Side-chain substitutions in a nanobody against Kdo kinase

The starting design is a 119-residue nanobody, modelled with its CDR3 loop and part of its framework lying against strands of the target, 3-deoxy-D-manno-octulosonic acid (Kdo) kinase from Gammaproteobacteria. All structures and binding effects here are computed, not measured.

Target sequence: MAELSQANQYVYFDELLLSENPLQSFDPKFWQVQDKVIGQAHGRGVSWFVRGEQLEMVLRHYYRGGLFGRVIRDQYWYTGNEATRSVAEFMLLRHLHQAGVPVPRPVAAHVVRHGCFYQADILVERIAEARDLVAILQEKTLSDTAWQQVGRAIKKMHCAGVCHTDLNAHNILLDNQNKVWLIDFDKCSIRSNGPWTQMNLSRLQRSLRKEVQRAQILWHEDDWSTLLQGYRE

Starting design: EVQLVESGGGLVQAGGSLRLFCAASGFTFPGLDTAWLRQAPGKRREWVALISTPDTTGYAKSVKDRFTISRDNAKNTVSLQMNSLKPEDTAIYFCAKNGKGRYNLYDSWGQGTQVTVSS

Here is the predicted structure of the unmutated complex.
Amino acid sequence: MAELSQANQYVYFDELLLSENPLQSFDPKFWQVQDKVIGQAHGRGVSWFVRGEQLEMVLRHYYRGGLFGRVIRDQYWYTGNEATRSVAEFMLLRHLHQAGVPVPRPVAAHVVRHGCFYQADILVERIAEARDLVAILQEKTLSDTAWQQVGRAIKKMHCAGVCHTDLNAHNILLDNQNKVWLIDFDKCSIRSNGPWTQMNLSRLQRSLRKEVQRAQILWHEDDWSTLLQGYRE
Amino acid sequence: EVQLVESGGGLVQAGGSLRLFCAASGFTFPGLDTAWLRQAPGKRREWVALISTPDTTGYAKSVKDRFTISRDNAKNTVSLQMNSLKPEDTAIYFCAKNGKGRYNLYDSWGQGTQVTVSS
Repeated sequence: MAELSQANQYVYFDELLLSENPLQSFDPKFWQVQDKVIGQAHGRGVSWFVRGEQLEMVLRHYYRGGLFGRVIRDQYWYTGNEATRSVAEFMLLRHLHQAGVPVPRPVAAHVVRHGCFYQADILVERIAEARDLVAILQEKTLSDTAWQQVGRAIKKMHCAGVCHTDLNAHNILLDNQNKVWLIDFDKCSIRSNGPWTQMNLSRLQRSLRKEVQRAQILWHEDDWSTLLQGYRE
Repeated sequence: EVQLVESGGGLVQAGGSLRLFCAASGFTFPGLDTAWLRQAPGKRREWVALISTPDTTGYAKSVKDRFTISRDNAKNTVSLQMNSLKPEDTAIYFCAKNGKGRYNLYDSWGQGTQVTVSS
């Protein structure tokens, strides 16, 4: 791990994963002029999928939601680099990865200060050749082994003390080698005591039931029991 | 079942034009990002263009100002107008869609349509 501070910018990054200039790699134009853009995803802003020398990555800018987003679109109150959205997500992903949870590796976190406020970006590993559970289940069922692997991944995450606040069928991927990946840890944190593990599992179960009606996925309650077998191992 | 089917490929002389079409079943294009990609012989698949909701578009540098992506919501199709074609544009062209969520790039693909640009 390395740090870089220059003017009003701060970067925390994995130097084994990011060989590019840390101060340039958060500018989409840096990737575009080199024909290194793999694609884009649009939402509140643009997420850039880019091909780095070591791995493919997702470049993402942090935007405010709700009423504050209508006034101050992408600036946050600064209380230190470690408290910033990007550094916090970086550290959470590193924690999960070190605990053996199948998550995208954090590559770099960027903070740009403007007095008492900051803007932030993150670079995280892109999981290539992977599809979410909804996309897969619209075409075919999963094997018992695959459901058990999903349960094991969630158990590892819970054992690491992390509740996925948006755990749903779209945030679980299988790659072309049937490895399970948990994604989208924006605003997630380490949790202390409470029944949050069961509530987290119930959120996923409700998501799967909803997708049977909405997307006609090939899922049955027996698959849930198989997932729980993997979770409880 | 989600399906994407490309059409409109063919042989064209350099400087010519083609229009590719992508038809969808099992989902609707509004609300999801849709992209065109291409793969030349011996090369990796590369991004060409993106259309998002409501009508935001993006282009690879190599095709900007020559190619135009558009969407017809009534017909549930996405098209790629390719002008000023070059031999370097010879490739199989694929239609792909993103999944729901910001990390789900290209979760479904078509079979592709061949475009050949003769010199």

Numbering runs sequentially along each chain, without an antibody scheme. The binder's framework Trp47 covers target Val37 through Gln40, while Leu50, Ser52 and Thr56 in CDR2 gather around target His42. CDR3 stretches from this strand to a charged region that includes target Arg60, Asp132 and Asp184. Each variant is compared with the parent sequence, meaning the best design so far.

Adding D33R to the binder should make binding much weaker. In CDR1, Asp33 rests against target His42 and hydrogen-bonds to its backbone. With arginine, the binder has no reliable placement, perhaps because the long, positive side chain cannot fit this close contact.

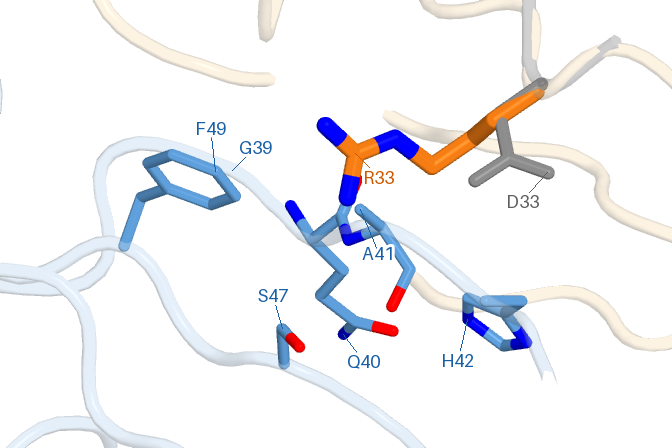
D33R laid onto the parent's pose near target Gln40 and His42, with the old side chain gray, the new one orange and target residues blue. Here and below, any dashes link polar atoms that lie close in one sampled model; the description keeps to bonds found in a majority of the models.

The computed result for N104F with D107A is far weaker binding. In CDR3, Asn104 hydrogen-bonds to target Asp132, and Asp107 touches target Ala135. Alanine should ease repulsion from Asp132, but phenylalanine cannot keep the hydrogen bond. The new pose is uncertain, and either substitution could be responsible.

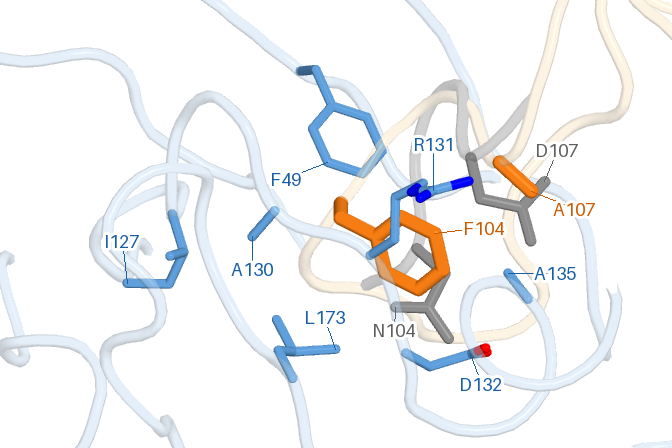
N104F and D107A near target Arg131, Asp132 and Ala135.

Applied to the parent sequence, G99H strongly disfavors predicted binding. Gly99 in CDR3 has no lasting target contact and the variant has no dependable pose, so contacts offer no explanation. The loop may need glycine's small size or backbone freedom.

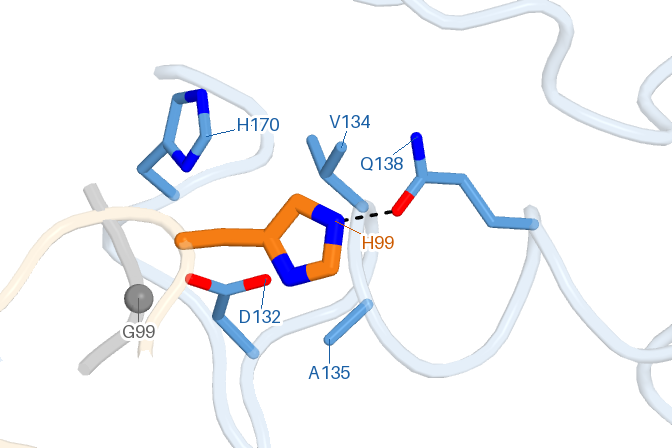
G99H near target Asp132, Val134 and His170.

Introducing N98M and L105F is expected to lower binding sharply. In CDR3, Asn98 hydrogen-bonds to the backbone of target Gln40, and Leu105 lies on target Gly39 and Phe49. No convincing pose emerges afterward, which could reflect the missing amide, the bulkier ring or both.

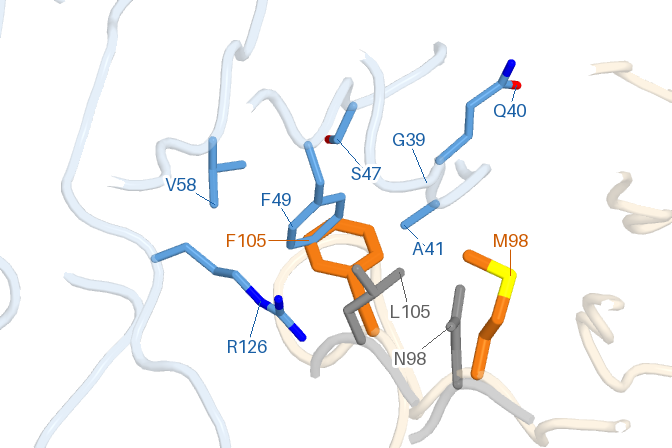
N98M and L105F laid onto the parent's pose near target Gly39, Gln40 and Phe49.

Adding L105S alone should also make binding much weaker. The binder's placement again becomes uncertain. Small, polar serine probably cannot replace leucine's hydrophobic cover over target Gly39 and Phe49.

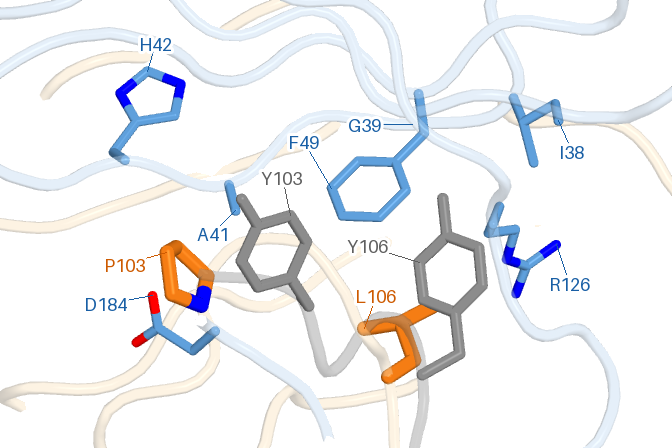
L105S laid onto the parent's pose near target Ile38, Gly39 and Phe49.

For N104L with D107A, the calculation gives far weaker binding. Leucine, like phenylalanine, cannot hydrogen-bond to target Asp132, and the pose is again unresolved. This suggests that Asn104 matters, although the shared D107A could equally explain both results.

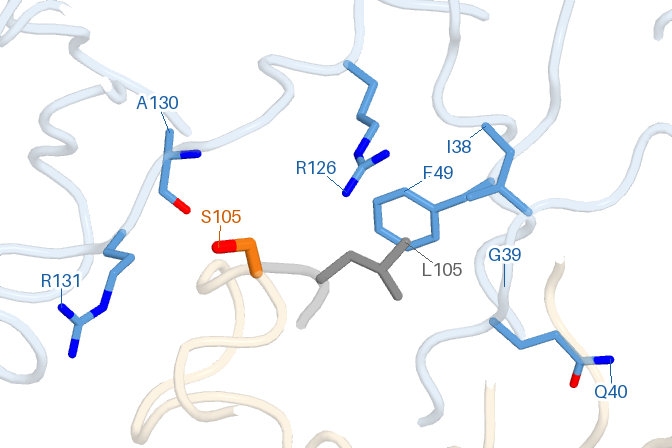

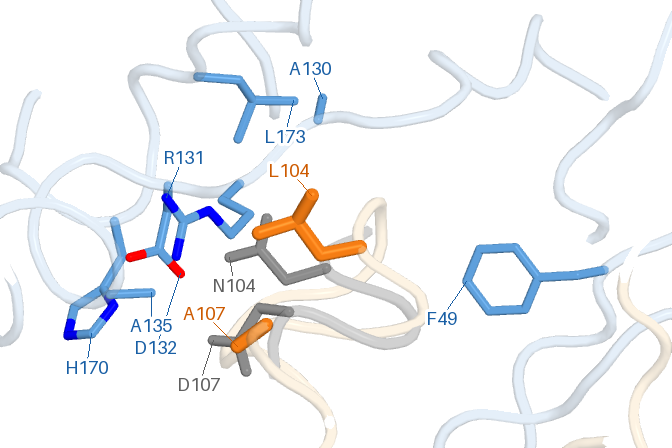

N104L and D107A near target Asp132, Ala135 and His170.

Applied to the parent sequence, R102P favors predicted binding and is carried forward. Arg102 in CDR3 forms salt bridges with target Asp184 and Asp186, but also presses against the positive target Arg60. Proline only grazes this area, including target Ser47, Phe49 and Arg60. Relief from repulsion, perhaps with a stiffer loop, seems to outweigh both the lost salt bridges and a new approach of binder Glu46 to the like-charged target Asp35.

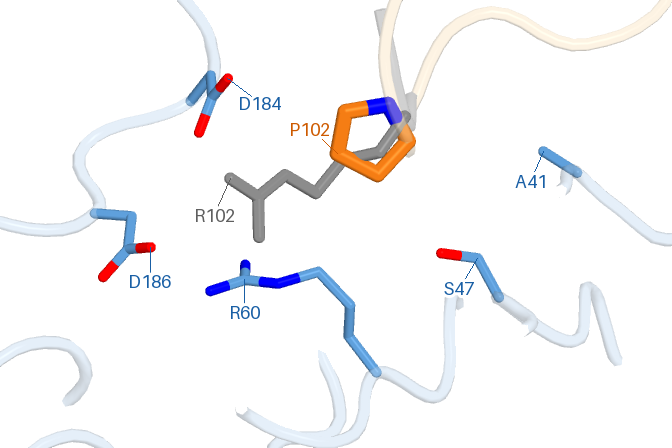
R102P near target Arg60, Asp184 and Asp186.

Introducing D33N is predicted to lower binding, so aspartate stays. Asparagine keeps the hydrogen bond to the backbone of target His42 and leans on that residue, while binder Ser52 gains a hydrogen bond to it. These contacts do not explain the decline.

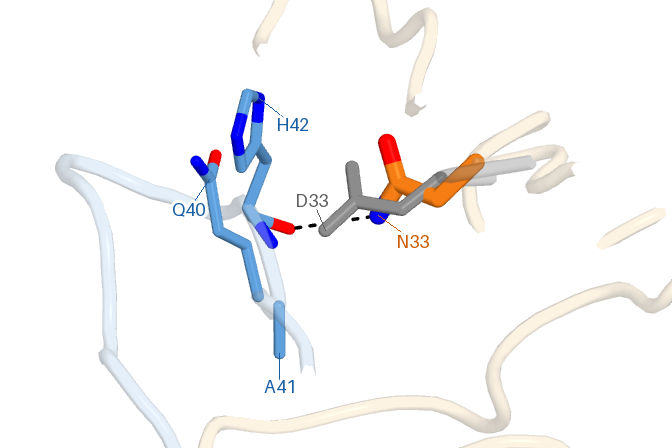
D33N near target Gln40, Ala41 and His42.

Adding P102N and D107E should make binding much weaker. Asn102 replaces proline's light contacts with a hydrogen bond to target Ser47 and packing against Arg60. Glu107 still touches target Arg131 but lies near the negative Asp132. Elsewhere, binder Tyr103 shifts from target Val58 and Arg60 toward Pro104 and Ile127, and binder Asp33 loses its hydrogen bond. That rearrangement may be the cost, though neither substitution is tested alone.

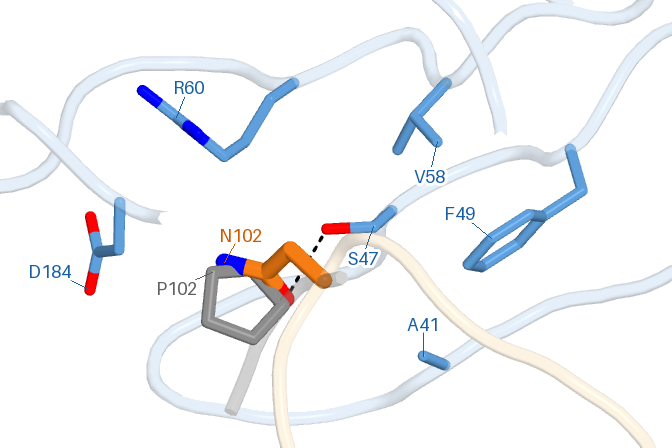
P102N near target Ser47, Val58 and Arg60.

Computed binding for L50S with Y103D is essentially unaltered, and the parent sequence stays. In CDR2, Leu50 contacts target Gln40 and His42, whereas serine just brushes Gln40. In CDR3, Tyr103 sits against target Val58, Arg60, Ile183 and Asp184 and hydrogen-bonds to Arg60. Aspartate instead makes a salt bridge to Arg60, which may offset the lost packing.

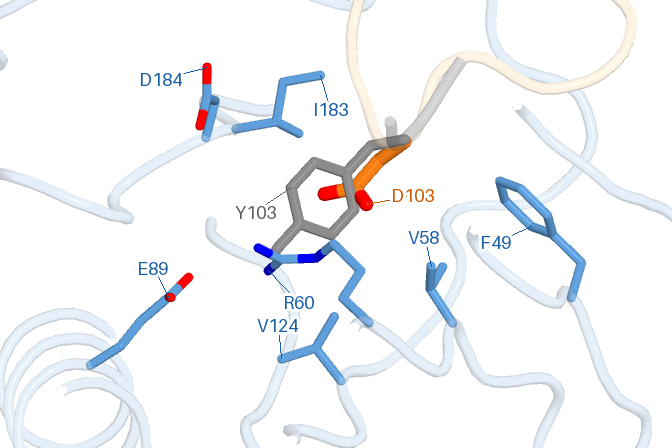
Y103D near target Val58, Arg60 and Asp184.

Applied together, P54G and D55G favor predicted binding, and both join the parent sequence. Neither CDR2 position holds a target contact before or after, although binder Asn104 gains a hydrogen bond to the backbone of target His170. A more flexible or less negative CDR2 may let the binder settle differently, but the substitutions cannot be credited separately.

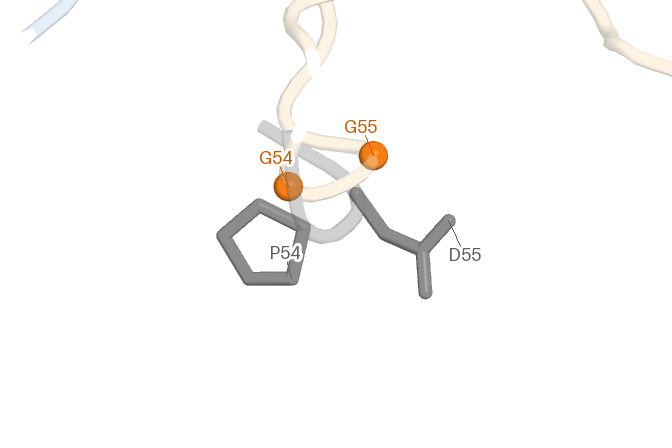
P54G and D55G, with no target residue close enough to draw.

Introducing L32Y is expected to raise binding, and it is kept. Leu32 in CDR1 makes no consistent contact, while the longer tyrosine just reaches target Val134 and His170. Binder Leu105 also gains contact with target Ile38, so the benefit may come partly from a snugger fit of CDR3.

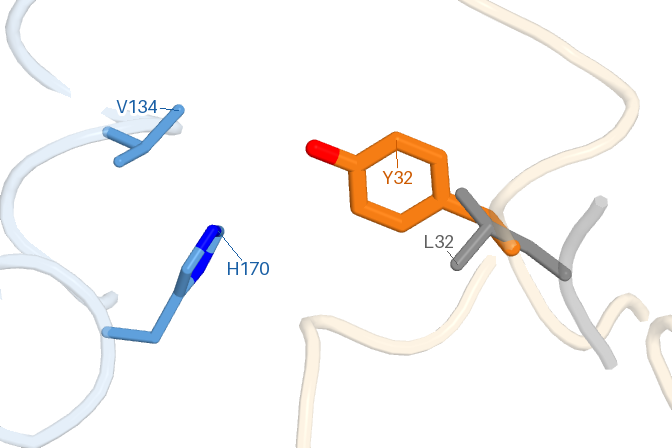
L32Y near target Val134 and His170.

Adding S52T and G101D should make binding much weaker. In CDR2, threonine keeps serine's contact with target His42. In CDR3, Gly101 skims target Ala41, whereas aspartate lies against target Ile183, as binder Tyr103 now does too. Binder Pro102 loses its backbone hydrogen bond to target Ser47 and its packing with Arg60, and binder Thr56 leaves His42. A side chain at 101 may distort the loop, but S52T could contribute.

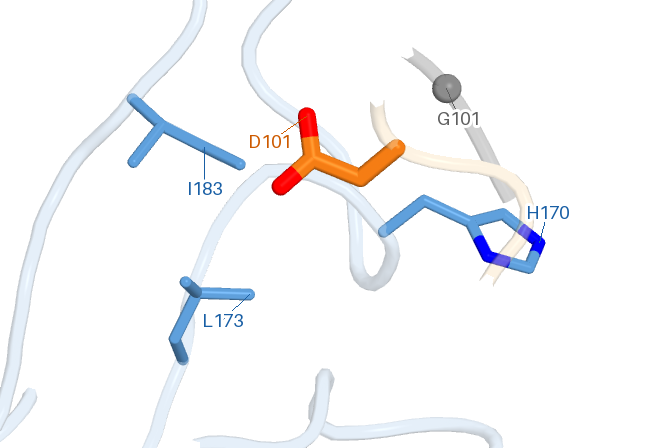
G101D near target His170, Leu173 and Ile183.

The best design of the series carries L32Y, P54G, D55G and R102P. It is predicted to bind far better than the start, with a confidently modelled interface.

Final design: EVQLVESGGGLVQAGGSLRLFCAASGFTFPGYDTAWLRQAPGKRREWVALISTGGTTGYAKSVKDRFTISRDNAKNTVSLQMNSLKPEDTAIYFCAKNGKGPYNLYDSWGQGTQVTVSS

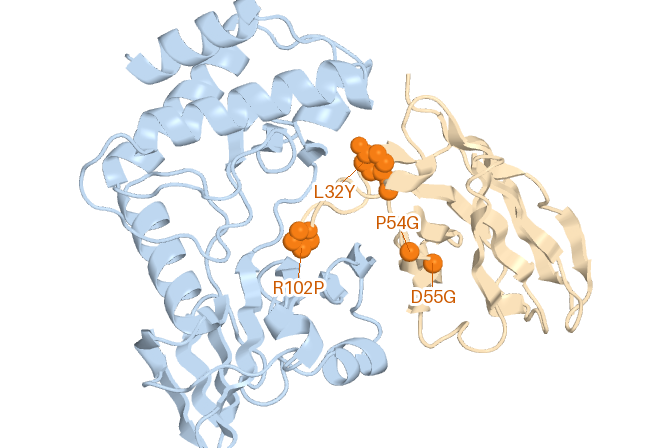
The final complex, with the target pale blue, the binder pale orange and side chains that differ from the start as orange spheres.

The predictions favor a binder that follows the target strand from Ile38 to His42. Binder Asp33, Asn98 and Tyr106 hydrogen-bond to its backbone, while Trp47 and Leu105 supply hydrophobic cover. Single substitutions most clearly support aspartate at 33, glycine at 99, leucine at 105, tyrosine at 32 and proline at 102. Paired substitutions give more tentative support to glycines at 54, 55 and 101, and to keeping Asn104 and Asp107 near target Asp132.

Beside target Arg60, the predictions favor a compact, neutral residue at binder position 102 and a polar partner at 103, either tyrosine or, at least alongside L50S, aspartate. They argue against positive charge facing that arginine, bulk in place of the CDR3 glycines, and a small polar side chain over target Phe49.